Review of a minibinder design against a DUF1508 domain-containing protein

The target was a DUF1508 domain-containing protein from Flavobacteriaceae, possibly a single domain of the full protein.

Target sequence: MITITKDKDNTHIFSLQSDTGQSLLKSVPYTTKESMHKTLTDLKVLVTLSAAFERKTNYHGKFFFILKDKEGKIIGNSMFYTSEAGMENGIKNLKKIVDLLPDTGLVDL

The site spanned several strands and their adjoining loops, where aromatic and aliphatic side chains lay among a number of lysines. The binder was a helical minibinder of 76 residues.

Starting binder sequence: SLRGLYENEIEKFSPEDQARLRELAAKLEAATEDRAFDDILEDFLKKASPKTEELAEDIYLQGYAQADNRKWAASQ

Predicted starting complex, target first:
């Protein structure tokens, strides 16, 4: 599932959730709908690229991943996971959900 | 701003939790070093109500991503 949130300053965030509502990816804010839609269109290709994923551990040993565009800019991040295996499963679920998204022309409500 | 992005969620908490979450957002907005992000979140979690933890983690992750993108932009 994809959710789009808009604040008063015309910034937009998209988030992708699993079938159970678990957050898989939450985007950085976009100042235009056009830039957000371009990123959404690119997602199907980006998630197939191993270089697009950066796996991180914070000071407390929590795991998370970041998705980057081809220029190396962060487009979004995962939630925290308590294990590397959980994080890797989150990546697999993200790829599955993105594969199920319509190709271009996602309707932004 | 991080506060503006999360204001609708922050407003659902008690006044005390709102103040702590707004302080967290301000500190994360100003941070530039990776270790500073972790220290800021750790300090928050030591004092905060457990029910604010999920939102605090969301704000941390957004702050980290936006700061990294500012570094990326500065290097172009």
């Amino acid at each position: 599932m994809i959710t789009i949130t808009k604040d008063k300053d015309n910034t937009h965030i998209f988030s992708l959730q699993s079938d159970t509502g678990q957050s898989l990816l939450k985007s950085v804010p976009y100042t235009t709908k056009e830039s957000m839609h371009k990123t959404l269109t690119d997602l199907k290709v980006l998630v197939t690229l191993s270089a697009a994923f950066e796996r991180k551990t914070n000071y407390h040993g929590k795991f998370f991943f970041i998705l980057k565009d081809k220029e190396g800019k962060i487009i979004g991040n995962s939630m925290f996971y308590t294990s590397e295996a959980g994080m890797e499963n989150g990546i697999k679920n993200l790829k599955k959900i993105v594969d199920l998204l319509p190709d271009t022309g996602l309707v932004d409500l | 701003s991080l506060r503006g992005l999360y204001e609708n969620e922050i407003e659902k908490f008690s006044p005390e939790d709102q103040a702590r979450l707004r302080e967290l957002a301000a500190k994360l907005e100003a941070a530039t070093e990776d270790r500073a992000f972790d220290d800021i979140l750790e300090d928050f979690l030591k004092k905060a109500s457990p029910k604010t933890e999920e939102l605090a983690e969301d704000i941390y992750l957004q702050g980290y991503a936006q700061a990294d993108n500012r570094k990326w932009a500065a290097s172009q």

The structures described here were computer models of the complex, and every outcome was a prediction drawn from them, not a measurement.

In the starting model, binder helix 1 rested against target Ile13 and Pro29, while helix 3 met target Asn58, Tyr59, His60 and Phe80. Helix 4 ran from target Phe64, Met79 and Phe80 to the target loop spanning Glu71 to Ile74, with polar contacts to target Lys26, Ser27, Lys56 and Lys62. Each variant was made from the best design up to that point, called the current lead, and compared with it.

Variant 1. Binder serine 49 was changed to alanine and aspartate 68 to histidine. Ser49 sat in a loop with no stable target contact, while Asp68, in helix 4, lay against target Ile74. The variant ranked better and became the current lead, carrying both substitutions forward. His68 kept the Ile74 contact and added a hydrogen bond to the backbone of target Gly72, and binder Leu61 gained contact with target Asn77. Ala49 stayed out of the interface, so the longer reach of histidine toward the target loop was a plausible explanation, but neither substitution was tested alone.

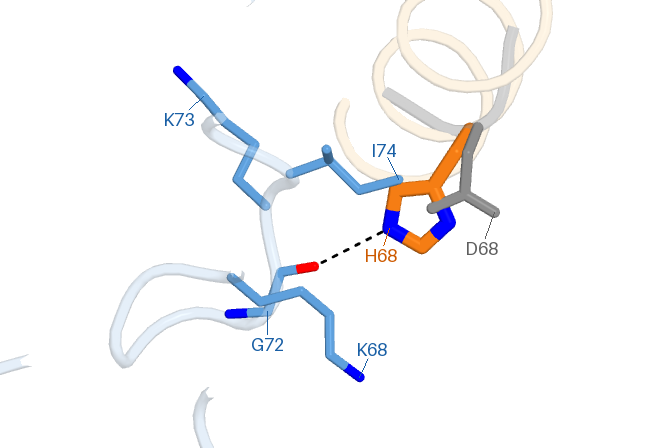
Binder aspartate 68 to histidine, with the old side chain in gray, the new one in orange, and target Lys68, Gly72, Lys73 and Ile74 in blue. Only one of the repeated predictions is pictured each time, with dashes for its possible hydrogen bonds; a bond that most other predictions lack is treated as absent in the text.

Variant 2. In binder helix 3, aspartate 34 and aspartate 38 were each changed to proline. Asp34 had only grazed target Lys56 and Tyr59, whereas Asp38 had rested on target Asn58 and Tyr59 and hydrogen-bonded to the Tyr59 backbone. The pair was predicted to be strongly deleterious. Neither proline held a target contact, and binder Arg35, Leu41 and Glu42 came away from target Tyr59, Phe80 and His60, respectively. Proline lacks the backbone hydrogen that holds a helix together, so the pair may have distorted helix 3 as well as removing a hydrogen bond to the target.

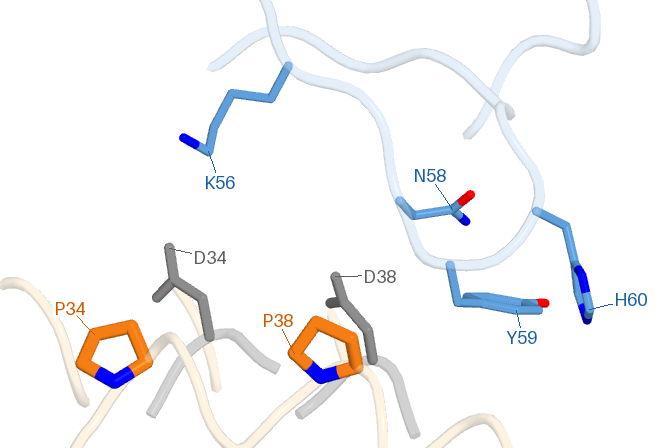
Binder aspartates 34 and 38 to proline, beside target Lys56, Asn58, Tyr59 and His60.

Variant 3. Binder aspartate 38 was changed to leucine and aspartate 39 to asparagine. In helix 3, Asp38 had engaged target Asn58 and Tyr59, and Asp39 had hydrogen-bonded to target His60. This variant ranked worse. Leu38 still touched Tyr59 but could not bond to its backbone, Asn39 made no lasting contact, and binder Arg35 and Leu41 again lost their partners. The aspartates probably helped position helix 3 on this loop, though their individual contributions were not separated here.

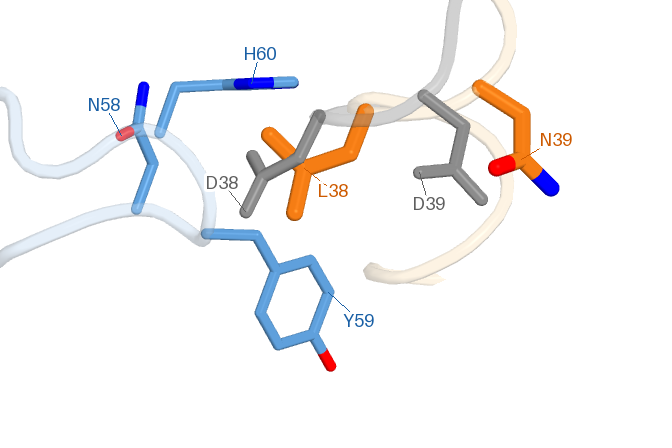
Binder aspartate 38 to leucine and aspartate 39 to asparagine, near target Asn58, Tyr59 and His60.

Variant 4. The substitutions were tyrosine 60 to asparagine and asparagine 69 to methionine, both in binder helix 4. Tyr60 had leaned on target Phe80, and Asn69 had contacted target Lys73 and Ile74, hydrogen-bonding to the Ile74 backbone. The result ranked far worse than the current lead. Asn60 had no stable contact and Met69 only brushed Ile74. Binder Leu41 and Ala65 also lost their packing, and His68 its bond to target Gly72. Removing an aromatic ring at one site and a backbone-binding amide at another likely loosened the helix, but the cost could not be assigned to either alone.

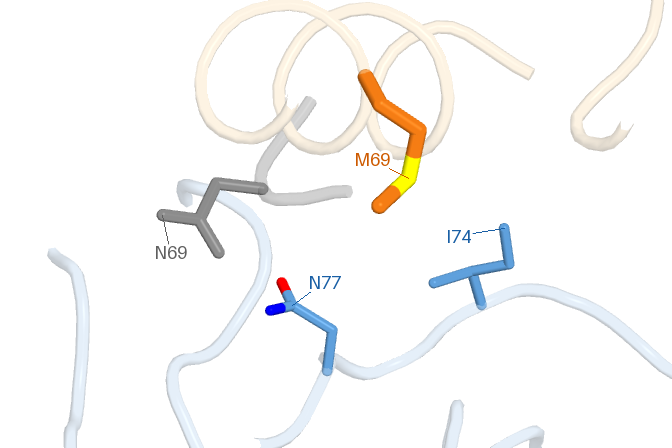
Binder asparagine 69 to methionine near target Ile74 and Asn77, with the old binder laid onto the new pose.

Variant 5. In binder helix 4, leucine 61 was changed to methionine and asparagine 69 to glutamate. Leu61 had nestled among target Phe64, Asn77, Met79 and Phe80, while Asn69 had bonded to the target Ile74 backbone. The combination was predicted to be deleterious. Met61 kept those neighbors and added target Ser78, but Glu69 merely skimmed the target loop. The binder shifted, gaining salt bridges to target Lys8 and Lys26 while giving up contacts made by its Leu5, Tyr64 and Gln66. Glutamate cannot donate a hydrogen bond as asparagine can, which may have released the loop, although an effect of methionine was not excluded.

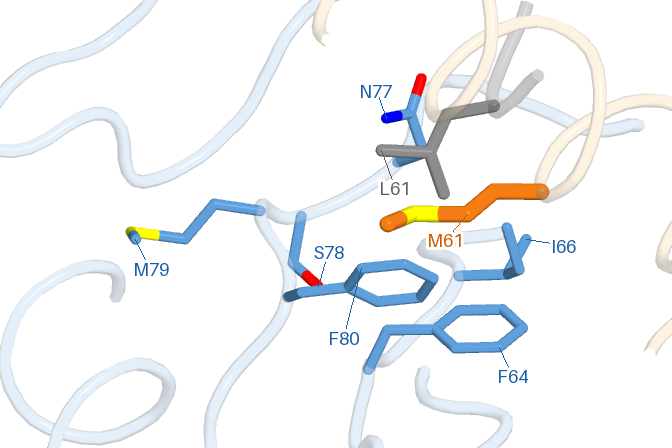
Binder leucine 61 to methionine, among target Phe64, Ile66, Asn77, Ser78, Met79 and Phe80.

Variant 6. Binder glutamine 62, which reached from helix 4 to hydrogen-bond with the backbone of target Ser27, was changed to isoleucine. The variant ranked worse. Ile62 made only glancing contact with target Ser27, Pro29 and Asn77, and the adjacent binder Leu61 lost touch with target Met79. A fairly bulky nonpolar side chain may have fitted poorly beside the polar backbone of this strand and disturbed its neighbor.

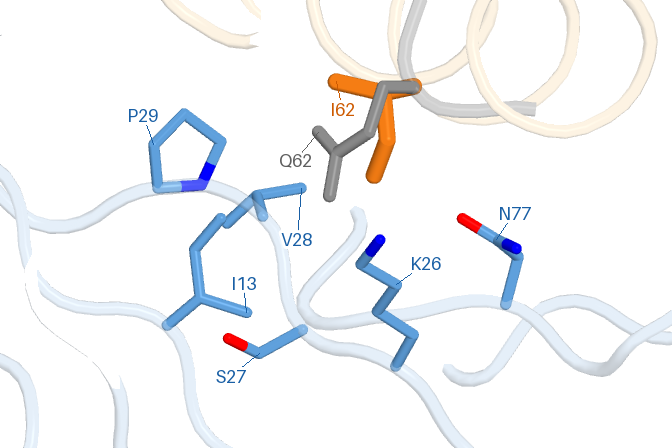
Binder glutamine 62 to isoleucine, with target Lys26 through Pro29, Ile13 and Asn77.

Variant 7. The single substitution was aspartate 39 to glutamate in binder helix 3, where Asp39 had hydrogen-bonded to target His60. It was predicted to be deleterious. Glu39 found no stable partner, and binder Asp38 lost its bond to the target Tyr59 backbone. Because the charge was unchanged, side-chain length was the likely cause: an extra methylene can carry a carboxylate out of position for a hydrogen bond.

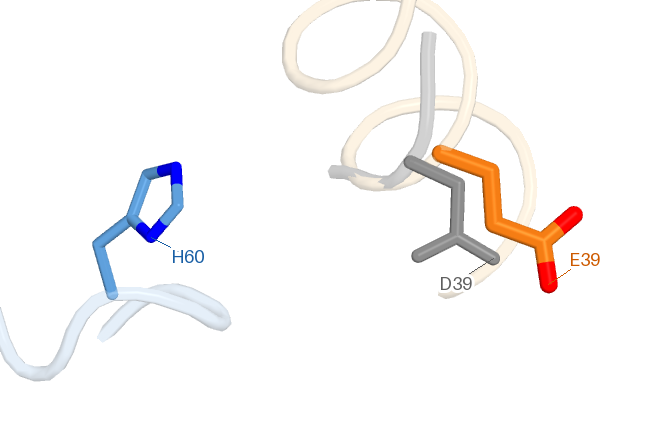
Binder aspartate 39 to glutamate, beside target His60.

Variant 8. Binder leucine 45 was changed to isoleucine in helix 3, and aspartate 58 to arginine in helix 4. Leu45 had lightly touched target Lys62, and Asp58 had formed a salt bridge with target Lys26. Together they ranked worse than the current lead. Ile45 grazed target Tyr59, while Arg58 placed a positive charge near Lys26, and binder Leu5, Arg35 and Asp38 each lost an interaction. Turning attraction into repulsion was the most evident explanation, though the isoleucine may have contributed.

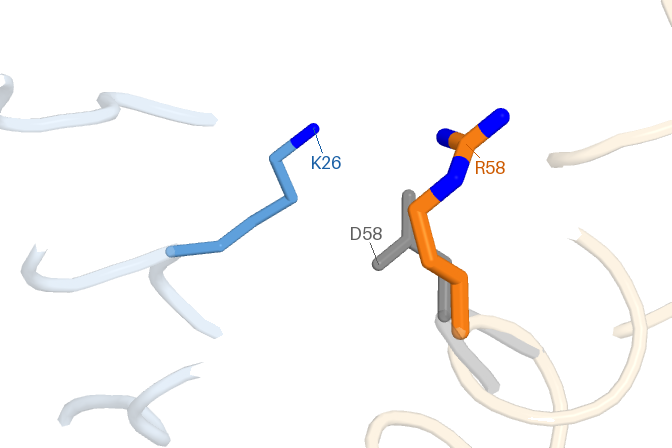
Binder aspartate 58 to arginine, beside target Lys26.

Variant 9. This variant combined leucine 5 to tryptophan in binder helix 1 with arginine 35 to valine in helix 3. Leu5 had rested on target Ile13, and Arg35 on target Tyr59. It ranked worse. Trp5 retained Ile13 and also reached target Lys26, but Val35 made no stable contact and binder Leu61 no longer packed against target Asn77. Valine was probably too short to lie along the tyrosine ring, and the large tryptophan could also have altered how the binder sat.

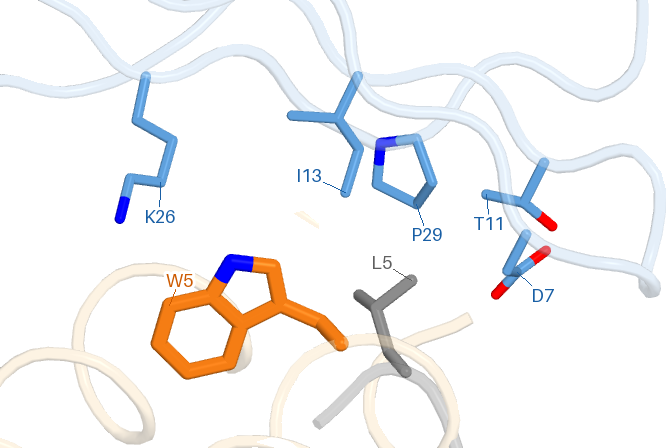
Binder leucine 5 to tryptophan, near target Asp7, Thr11, Ile13, Lys26 and Pro29.

Variant 10. Binder glutamine 62, the helix 4 partner of the target Ser27 backbone, was changed to threonine. The substitution was predicted to be neutral, and the current lead was retained. Thr62 lost the hydrogen bond and only brushed target Lys26, Pro29 and Asn77, while binder Tyr6 and Asp58 made new contacts with Lys26. The Ser27 bond therefore appeared dispensable. Threonine is branched like isoleucine, so its smaller size, its polarity or the added Lys26 contacts may explain why it was better tolerated.

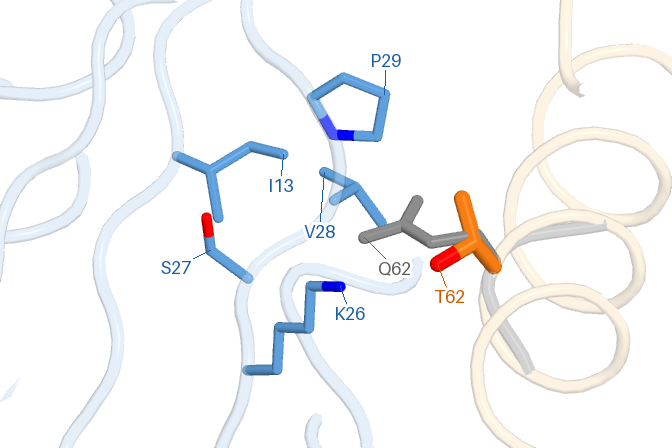
Binder glutamine 62 to threonine, with target Ile13 and Lys26 through Pro29.

Variant 11. Binder glutamate 42 was changed to glutamine in helix 3, and glutamate 57 to lysine in helix 4. In the current lead they had lain against target His60 and Phe80, respectively. The variant ranked about the same and was not carried forward. Both new residues kept those contacts, although binder Leu61 lost target Met79. These positions seemed to rely on side-chain packing more than on negative charge.

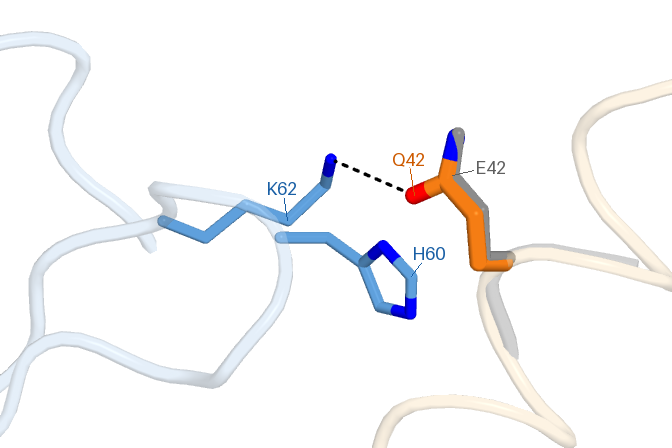
Binder glutamate 42 to glutamine, near target His60 and Lys62.

Variant 12. In binder helix 1, glycine 4 was changed to serine. Gly4 had been in marginal contact with target Asp7. The prediction was deleterious. Ser4 formed a hydrogen bond to target Asp9 and no losses appeared elsewhere, so the contacts did not explain the result.

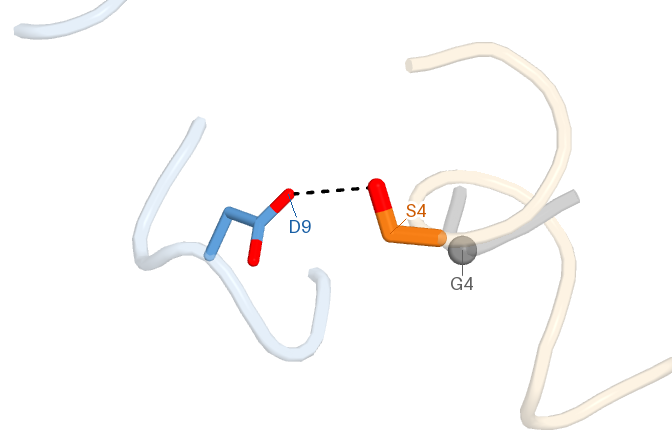
Binder glycine 4 to serine, beside target Asp9.

Variant 13. Binder leucine 61 was changed to phenylalanine. From helix 4, Leu61 had contacted target Phe64, Asn77, Met79 and Phe80, and its backbone had hydrogen-bonded to Asn77. This variant ranked better and replaced the current lead. Phe61 kept the same neighbors without that hydrogen bond. Binder Asp58 gained packing against target Lys26 and binder Tyr64 against target Ile74, while binder Gln66 left target Pro29. The larger, flat ring probably filled this aromatic-rich hydrophobic patch more fully than leucine had.

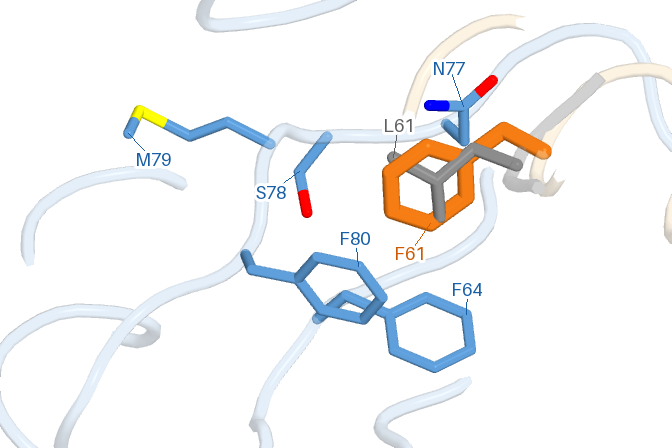
Binder leucine 61 to phenylalanine, among target Phe64, Asn77, Ser78, Met79 and Phe80.

Variant 14. Binder tyrosine 6, a helix 1 residue without a stable target contact, was changed to phenylalanine. Removing the hydroxyl was predicted to be deleterious. Phe6 likewise made no stable contact, yet binder Asp38 and Asp39 lost their hydrogen bonds to target Tyr59 and His60, and binder Asp58 lost its packing against target Lys26. The effect was presumably indirect, perhaps through the binder's own fold.

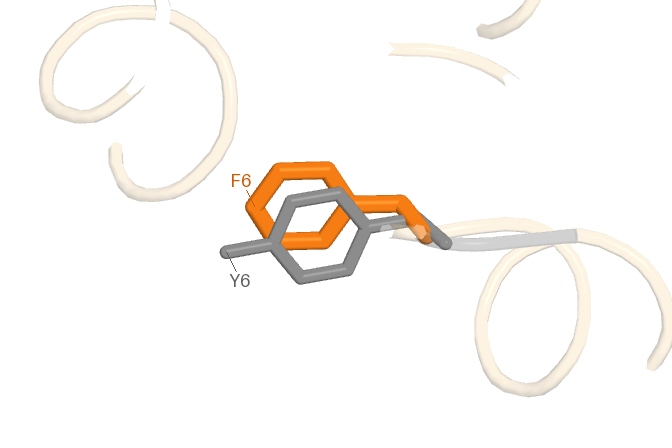
Binder tyrosine 6 to phenylalanine, with no target residue close enough to be drawn.

Variant 15. Binder histidine 68, which touched target Ile74 and bonded to the target Gly72 backbone from helix 4, was changed to glutamate. The ranking was essentially unchanged, and histidine stayed in the current lead. Glu68 kept the Ile74 contact but not the hydrogen bond. That bond thus seemed an unlikely sole cause of the gain in variant 1, and packing against Ile74 may have been sufficient here.

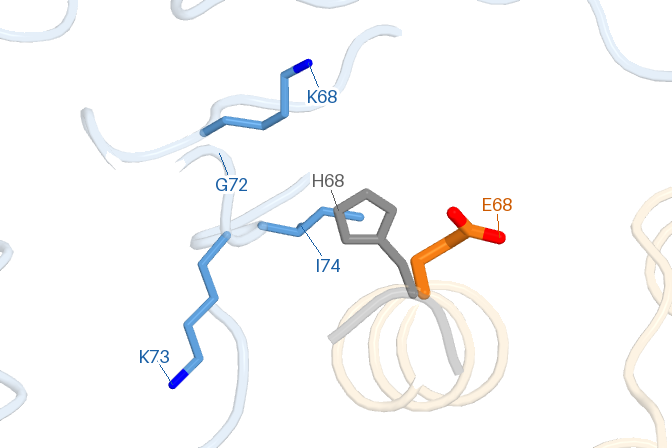
Binder histidine 68 to glutamate, near target Lys68, Gly72, Lys73 and Ile74.

Variant 16. In binder helix 4, aspartate 58 was changed to glutamine and glutamine 62 to tyrosine. Asp58 had packed against target Lys26 in a salt bridge, and Gln62 had bonded to the target Ser27 backbone. The pair ranked worse. Gln58 hydrogen-bonded to Lys26 and Tyr62 settled on target Val28 and Pro29, while binder Leu5 lost Pro29 and binder Trp72 lost target Gly72. Either the missing charge pair or the added bulk at position 62 could have been responsible, in keeping with variants 8 and 6.

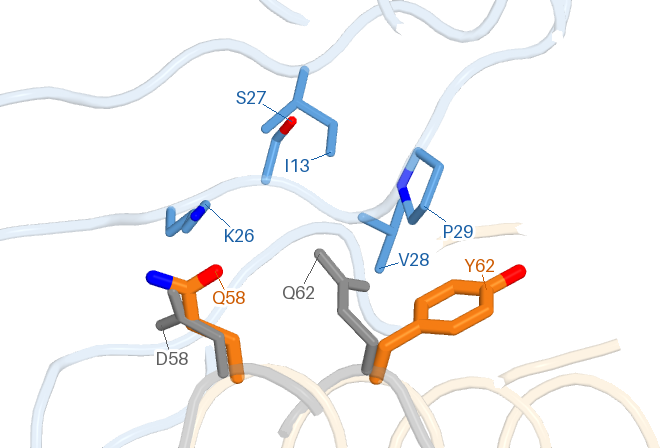
Binder aspartate 58 to glutamine and glutamine 62 to tyrosine, with target Ile13 and Lys26 through Pro29.

The best design overall was variant 13, which carried serine 49 to alanine, leucine 61 to phenylalanine and aspartate 68 to histidine. It ranked far better than the starting design, and its interface was predicted with confidence.

Final binder sequence: SLRGLYENEIEKFSPEDQARLRELAAKLEAATEDRAFDDILEDFLKKAAPKTEELAEDIYFQGYAQAHNRKWAASQ

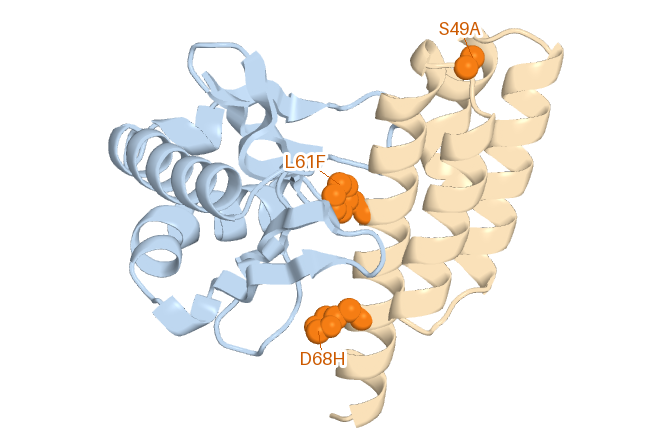
The whole final complex, with the target in pale blue, the binder in pale orange and the side chains that differ from the start as orange spheres.

The predictions favored an interface carried by binder helix 4 and supported by helix 3. The clearest preference was for phenylalanine over leucine at binder position 61, against target Phe64, Met79 and Phe80. Paired substitutions also suggested keeping an aromatic residue at 60 for target Phe80, an acid at 58 for target Lys26, and asparagine at 69 for the target Ile74 backbone. Histidine and glutamate served about equally at 68, as did the polar glutamine and threonine at 62. Binder Tyr64, Ala65 and Trp72 also lined the interface but were never varied.

In helix 3, the models favored a short aspartate at 39 for target His60 and, on evidence from pairs, aspartate at 38 and a long arginine at 35 for target Tyr59. Binder positions 42 and 57 tolerated a joint change of charge. The predictions argued against prolines at 34 and 38 together, positive charge facing target Lys26, bulky hydrophobic residues at 62, serine at 4 and loss of the binder Tyr6 hydroxyl.